The target was a YdhG-like domain-containing protein from Opitutae.

Target sequence: MKTRASLDPAAAFPDPKQKPTDVDLKAVLGVAFAPLDRVLADLQDACPRATSDWQYSNQAGWYRLALLKKRRLFYLVPQRGAFRLSLILGAKAIAALQQGSHARAIATLLKTAKRYPEGTAFSFDRDSCDPVLIEALLAAKLAH

Starting minibinder sequence: NNNFTAEDYAELAIILFDIYSEAAKEELRAMADESLEAKIAKIEEFYEFFKKYFPEFAEQMLKELYELLEQ

Backbone model:
């Protein structure tokens, strides 16, 4: 019997007793840290009152959640040498994005995005995390 | 240790299912040279994982994995 799911042997921070620090995050991500750090800096500038903190999941280990008050903005799920940065957007936010300057990029994302009753999930890794696009997603989420 | 609602945990489940379902598909694609029996065993392993941790999505995952196998 495994104490942790085999699909995430790469969880960056699997120990619930050891909450990560910013130094720990940089160390575990290695070369993936710089693109993440750039995106996170831009998102913080776009929403200066947003806060973030680590939360624990039995499946993923520690992940980081960005909030504005009680509103969930985006999720950071770190893995060894990698990460996923994810947002969930509702239909009104997506409709606004489809009419804006990023319409082609949004159409491309929507081809593979999964829809749920709670919204549409958009996930980015170190190769796909374009700060301009992700900031536009956050702005649309905040507006709607 | 948190103040999240049931809705908050549903959102987390979506985010994690999205991540792990794509990881499962990538793993199955990497088994191109494996036998059909090995691929089916891996699909069953994934299905048991999703039944345990993402029960709402387990049947969807099983369907997606068998569809990928047929390609």
């Amino acid at each position: 019997m495994k104490t942790r799911a085999s699909l995430d042997p790469a969880a960056a921070f699997p120990d619930p007793k050891q909450k990560p620090t910013d130094v720990d995050l940089k160390a575990v991500l290695g070369v993936a840290f710089a693109p993440l750090d750039r995106v996170l800096a831009d998102l913080q500038d776009a929403c200066p009152r947003a806060t973030s903190d680590w939360q624990y999941s039995n499946q993923a280990g520690w992940y980081r959640l960005a909030l504005l008050k009680k509103r969930r903005l985006f999720y950071l799920v770190p893995q060894r040498g990698a990460f996923r940065l994810s947002l969930i957007l509702g239909a009104k936010a997506i409709a606004a994005l489809q009419q804006g300057s990023h319409a082609r990029a949004i159409a491309t994302l929507l081809k593979t995005a999964k829809r749920y009753p709670e919204g549409t999930a958009f996930s980015f890794d170190r190769d796909s995390c374009d700060p301009v696009l992700i900031e536009a997603l956050l702005a649309a989420k905040l507006a709607h | 240790n948190n103040n999240f609602t049931a809705e908050d945990y549903a959102e987390l489940a979506i985010i994690l299912f999205d991540i792990y379902s794509e990881a499962a598909k990538e793993e199955l694609r990497a088994m191109a040279d494996e036998s059909l029996e090995a691929k089916i065993a891996k699909i069953e392993e994934f299905y048991e994982f999703f039944k345990k941790y993402f029960p709402e999505f387990a049947e969807q995952m099983l369907k997606e994995l068998y569809e990928l196998l047929e390609q």

All structures and outcomes here were computed, with predictions rather than assays deciding each comparison.

Trial 1 combined F57->N, in a binder loop, with E64->Q, in helix 3, and predicted affinity fell. F57 had packed against target Y116, and E64 had formed a salt bridge with target K114. Neither neutral amide kept a steady contact, and a new bridge from binder E22 to K114 apparently did not compensate. The starting sequence remained the working design, the basis for each trial until bettered.

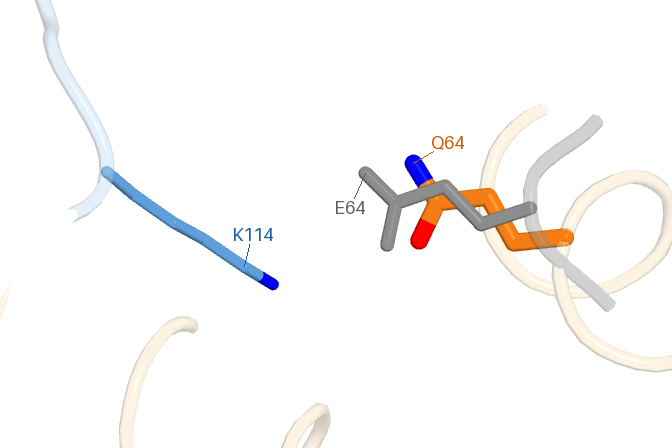
E64->Q beside target K114, with the old side chain in gray, the new one in orange and the target in blue. Throughout, dashed lines are the polar contacts of just the one model drawn; the description keeps to bonds found in a majority of the models.

In trial 2, E11->D and D18->Y, both in helix 1, made for a worse predicted binder. The shorter D11 kept the salt bridge to target R72 but lost the packing and hydrogen bond with target Y75. Y18 traded a hydrogen bond to target S123 for one to the T112 backbone and packed against K114, A121, F122 and S123. That broader contact did not rescue the pair.

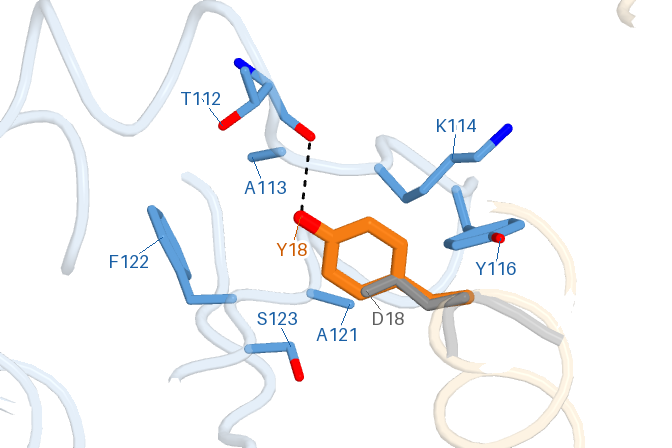
D18->Y with target T112, K114, A121, F122 and S123.

Trial 3 introduced L12->I in helix 1 and the loop mutations N2->K and E56->Q, and the variant was predicted to be the stronger binder. I12 packed against target Y63 and Y75, as leucine had, while positions 2 and 56 had no steady contact before or after. The contacts therefore did not explain the gain. All three mutations entered the working design.

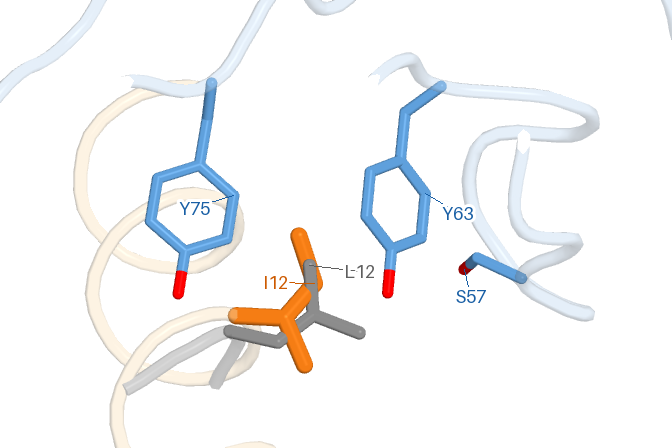
L12->I with target S57, Y63 and Y75.

In trial 4, the predicted affinity conferred by Y9->A and S21->L, both in helix 1, trailed that of the working design. Position 9 had no steady contact, and position 21 only grazed target K114 in either form. Yet the binder shifted, and its D18 switched its hydrogen bond from target S123 to Y116. Side chains outside the interface may have helped to position the helix.

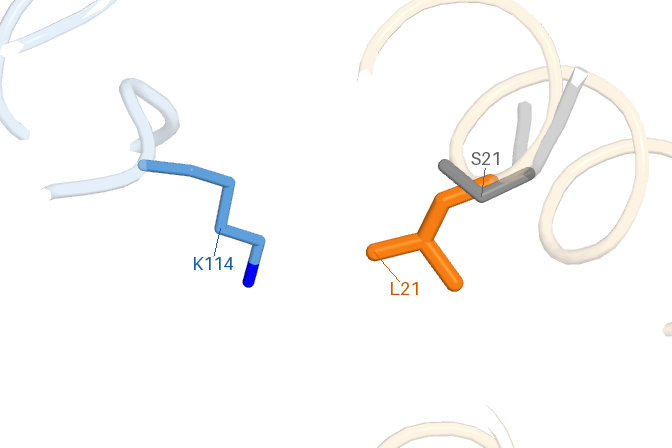
S21->L near target K114.

Trial 5 placed N3->V and F4->Y in the N-terminal loop, and the variant was expected to bind worse than the working design. Position 3 stayed out of steady contact, and Y4 packed against target Q55 as F4 had. The binder nevertheless moved, and its Y20 lost its packing against target D8. The local contacts offered no clear cause.

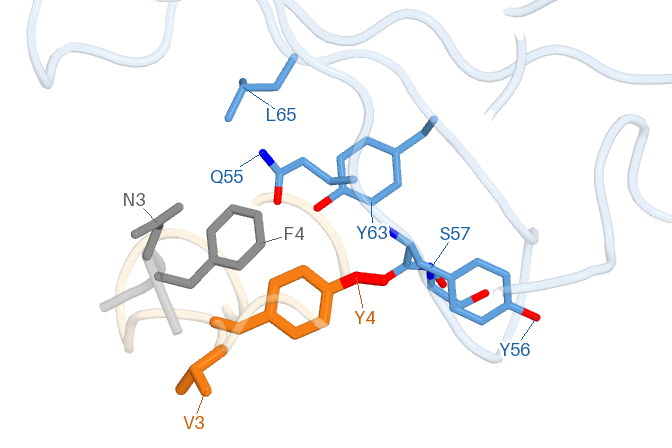
F4->Y and N3->V with target Q55, Y63 and L65.

After E11->F, I14->F and E64->P in trial 6, predicted affinity was far lower. Binder E11 had engaged target R72, Y75 and I88, and I14 had packed against I88, Y116 and E118. The binder now adopted a different pose, with F11 against target D8, V77 and Q79, F14 against Q59 and A60, and no salt bridge from position 64. The rings may have been too bulky for the original site, and proline may have disrupted helix 3.

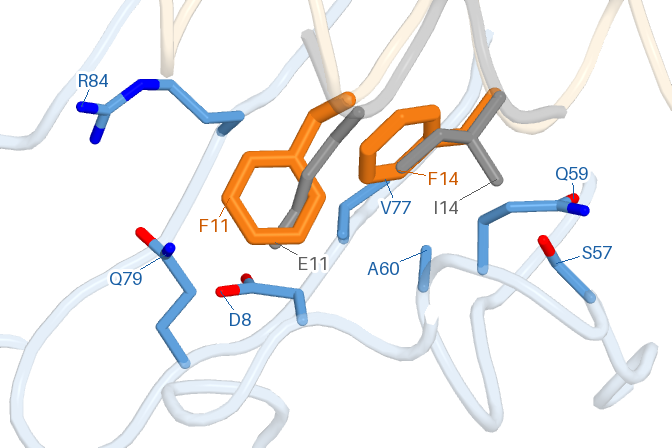
E11->F and I14->F with target D8, Q59, A60, V77 and Q79, the old binder laid onto the new pose.

In trial 7, F4->Y with the helix 1 mutations D8->R and I15->V left predicted binding about unchanged. Y4 lost the contact with target Q55, and reversing the charge at binder position 8 removed the salt bridge to target R72. The smaller V15 still packed against target Y75, S86 and I88. The two lost contacts seemed dispensable in this combination, but the working design was retained.

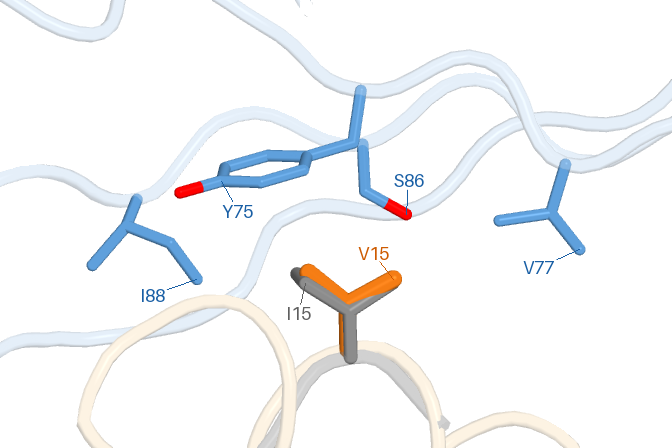
I15->V with target Y75, V77, S86 and I88.

Trial 8 enlarged neighboring helix 1 residues with L16->F and F17->W, and the variant was predicted to be much the weaker binder. L16 had packed against target A60 and V77, whereas F16 lay against S57, A60 and Y63. W17 left target K114 to pack against and hydrogen-bond with Y116, and binder E64 lost its bridge to K114. The larger rings found partners, but plausibly at the expense of a better fit.

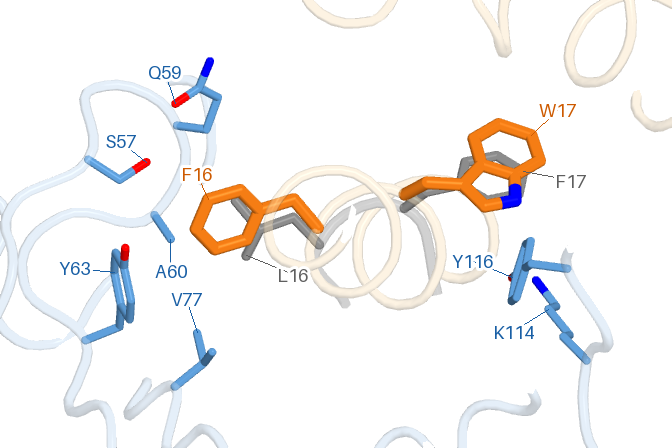
L16->F and F17->W with target A60, Y63, V77, K114 and Y116.

In trial 9, the affinity computed for E7->T, E11->D and F54->H fell short of the working design's. In helix 1, T7 lost a glancing contact with target R72. D11 kept target Y75 and I88 but gave up R72, the opposite of its compromise in trial 2. In a binder loop, H54 added a hydrogen bond to the existing packing against target Q59, and the binder as a whole shifted.

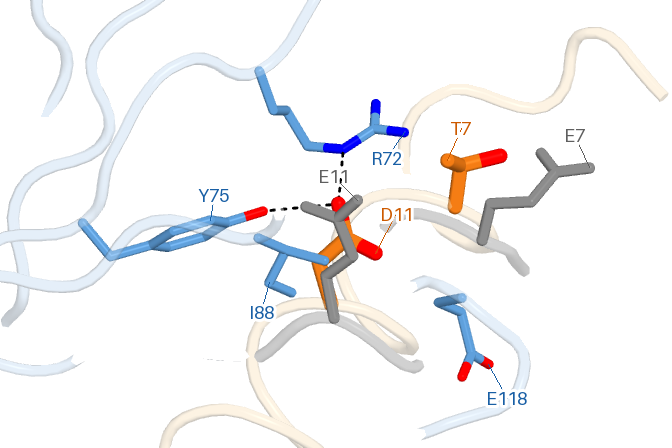
E11->D and E7->T with target R72, Y75, I88 and E118.

Trial 10 paired E11->D with E22->L, further along helix 1, and binding was again expected to be worse. The binder shifted, and D11 once more held target Y75 and I88 without R72. Position 22 merely exchanged a light touch on target K114 for one on R84. Every D11 variant had fared worse, suggesting that glutamate's extra methylene mattered, although the mutation was never tested alone.

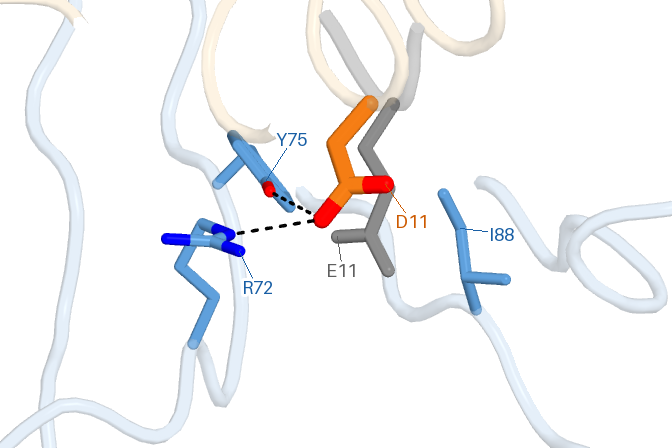
E11->D with target R72, Y75 and I88.

Trial 11 made F49->Y in helix 2, F57->W in a loop and Q60->N in helix 3, and predicted affinity dropped. Y49 packed against target L7 where F49 had only brushed R4, and W57 kept the contact with target Y116. N60 lost a slight contact with target K114, and binder Y20 stopped packing against target D8. These modest rearrangements did not single out a cause.

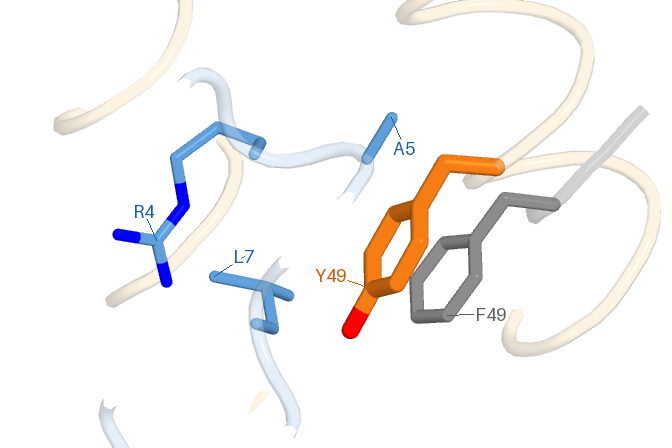
F49->Y with target R4, A5 and L7.

In trial 12, D8->E, F54->L and E64->I made for a poorer predicted binder. Binder E8 kept its negative charge but lost the bridge to target R72, and L54 barely reached target Q59, against which the ring had packed. I64 could not pair with target K114. Binder D18 and E22 formed bridges to that lysine instead, apparently without making up the losses.

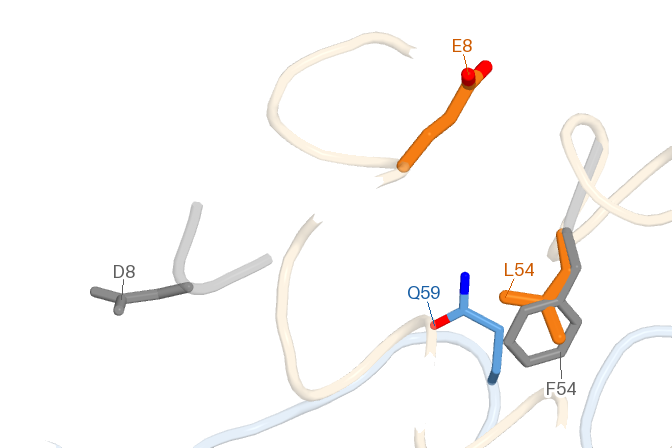
D8->E and F54->L with target Q59, the old binder laid onto the new pose.

Trial 13 combined F17->R, I19->L and E64->W, and the variant was predicted to bind far more weakly. Binder F17 and E64 had both engaged target K114, while I19 had packed against target V77 and R84. In the shifted complex, their replacements made only glancing contacts elsewhere, and binder L16, D18 and F57 also lost partners. Exchanging an acid and a ring near K114 for a bulky neutral residue and a positive charge may have dislodged the binder.

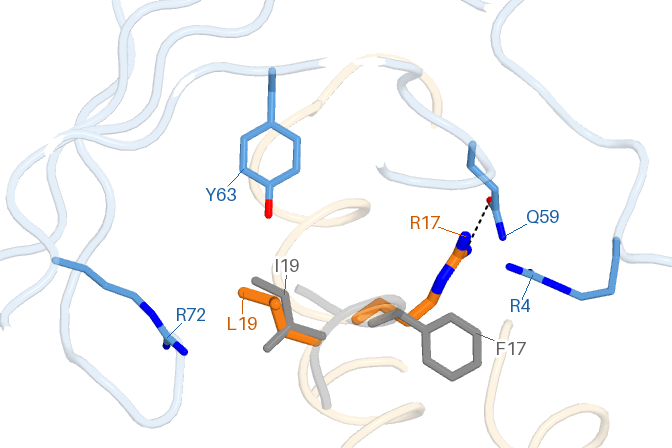
I19->L and F17->R with target R4, Q59, Y63 and R72, the old binder laid onto the new pose.

In trial 14, the predicted affinity from Y20->H in helix 1 and Y53->N in helix 2 was below that of the working design. H20 still packed against target D8 but lost both the packing against Q59 and the hydrogen bond to its backbone. N53 also left Q59, settling against target A5 and hydrogen-bonding to S6. The smaller side chains probably could not cover this target loop as the tyrosines had.

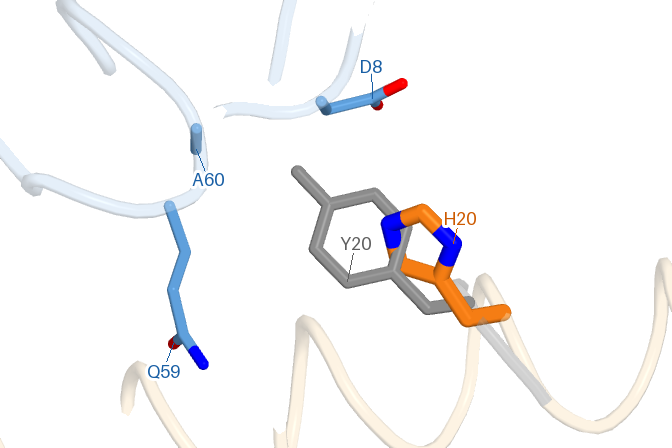
Y20->H with target D8, Q59 and A60.

Trial 15 made N1->Q at the N-terminus and D18->E in helix 1, and the variant was expected to bind better than the working design. Position 1 had no steady contact in either form. The longer E18 hydrogen-bonded to target Y116 instead of S123, and binder Q60 packed against target K114, although I14 lost target I88. The added reach may have helped, but D18 had also reached Y116 in the unsuccessful trials 4 and 11, so that bond alone did not ensure a gain. Both mutations were carried forward.

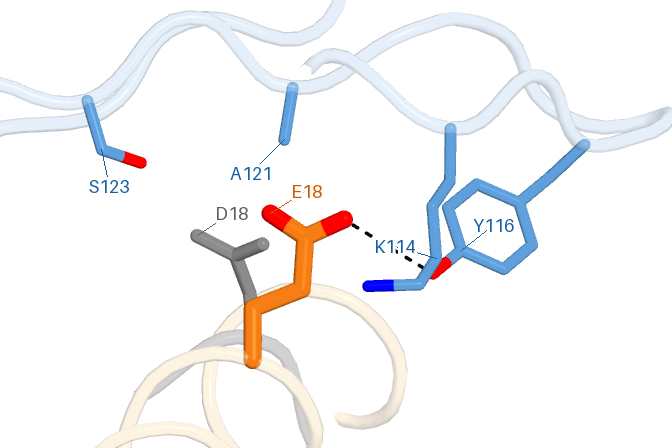
D18->E with target K114, Y116, A121 and S123.

Following F4->Y, Y9->A and S21->L in trial 16, predicted affinity was lower. Y4 lost the packing against target Q55 and L65, while positions 9 and 21 had no steady contacts before or after. The binder shifted, separating its I15 from target I88 and its L16 and I19 from target V77. This loss of hydrophobic packing along helix 1 was a plausible cause.

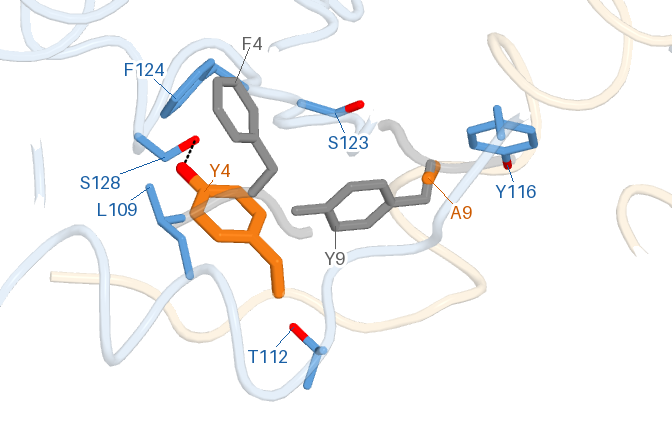
F4->Y and Y9->A with target L109, Y116, S123 and F124, the old binder laid onto the new pose.

In trial 17, F4->Y and Y9->A, joined by Y66->K in helix 3, gave a worse predicted binder. This time Y4 kept target Q55 and L65 and added hydrogen bonds to D53 and Q55. Positions 9 and 66 made no steady contact, yet the binder moved, as it had in every A9 variant. Binder Y9 may have supported the fold, though no trial isolated it.

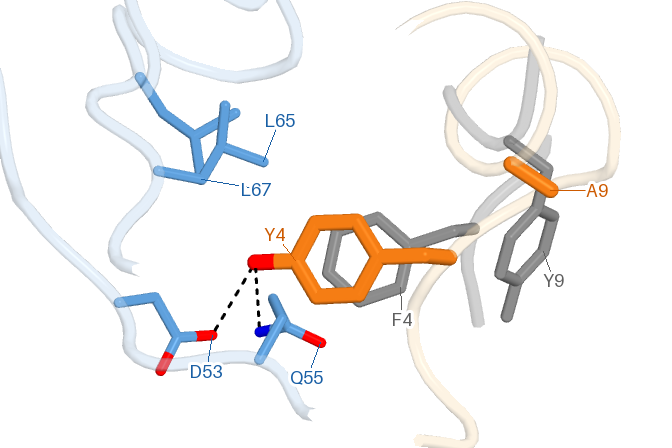
F4->Y and Y9->A with target D53, Q55, L65 and L67.

Trial 18 introduced E11->G and Y20->K in helix 1, and the variant was predicted to be the weaker binder. G11 hydrogen-bonded to target Y75 through its backbone but had no side chain to pack against Y75 and I88. K20 stayed against target D8 while abandoning Q59 for the S6 backbone. As in trial 14, binder L16 lost target V77, suggesting that Y20 helped to seat the helix.

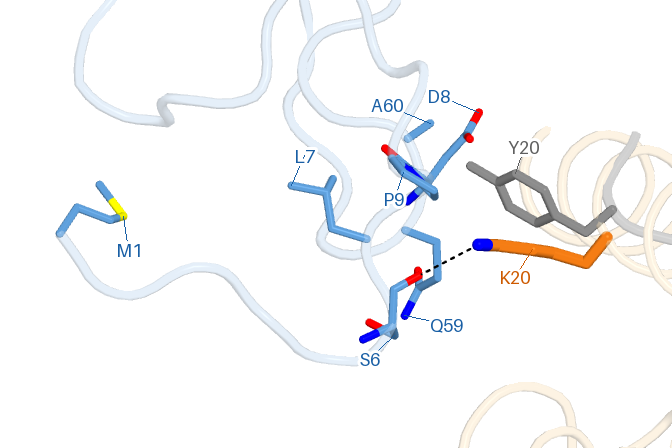
Y20->K with target S6, D8, Q59 and A60.

In trial 19, the affinity predicted for N3->V, D8->R and I15->V trailed that of the working design. V3 made no steady contact, binder R8 lost target R72, and V15 kept target Y75, S86 and I88. The binder shifted, and its Q60 left target K114. The last two mutations had been tolerated in trial 7, which cast suspicion on V3, although the background and accompanying mutation differed.

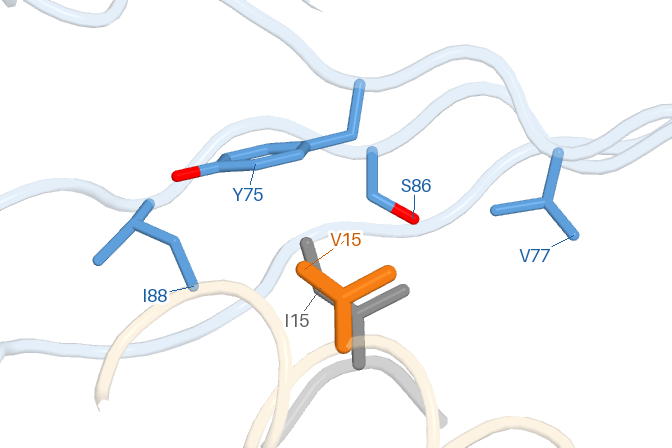
I15->V with target Y75, V77, S86 and I88.

The best design overall was that of trial 15, carrying N1->Q, N2->K, L12->I, D18->E and E56->Q. It was predicted to bind better than the starting design, with a confidently modelled interface in which binder K2 also formed a salt bridge with target D53.

Final sequence: QKNFTAEDYAEIAIILFEIYSEAAKEELRAMADESLEAKIAKIEEFYEFFKKYFPQFAEQMLKELYELLEQ

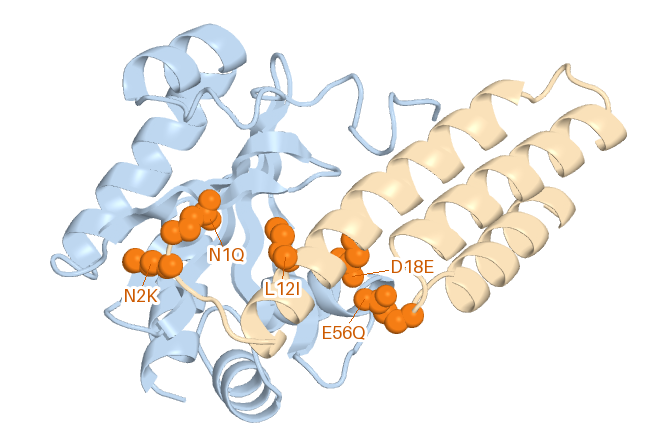
The final complex, with the target in pale blue, the binder in pale orange and side chains that differ from the start as orange spheres.

The predictions favored a binder whose helix 1 laid medium-sized aliphatic side chains across the target's strands: I12 against Y63 and Y75, I14 against Y116 and E118, I15 against Y75, S86 and I88, L16 against A60 and V77, and I19 against V77 and R84. Around this core, they favored glutamate at binder position 11 for target Y75 and I88, at 18 for Y116, and at 64 for K114. Binder D8 paired with target R72 but appeared less essential. Aromatic residues suited the edges, with binder F4 against target Q55 and L65, Y20, Y53 and F54 around Q59, and F57 against Y116.

The predictions disfavored variants that put large rings at binder positions 11, 14 or 16, shortened E11, removed the charge at 64, or replaced the aromatics around target Q59. Variants that replaced N3 or Y9 also fared worse, although neither residue steadily touched the target. Because mutations always came in groups, these preferences remained inferences, but conservative changes that preserved the seating of helix 1 fared best.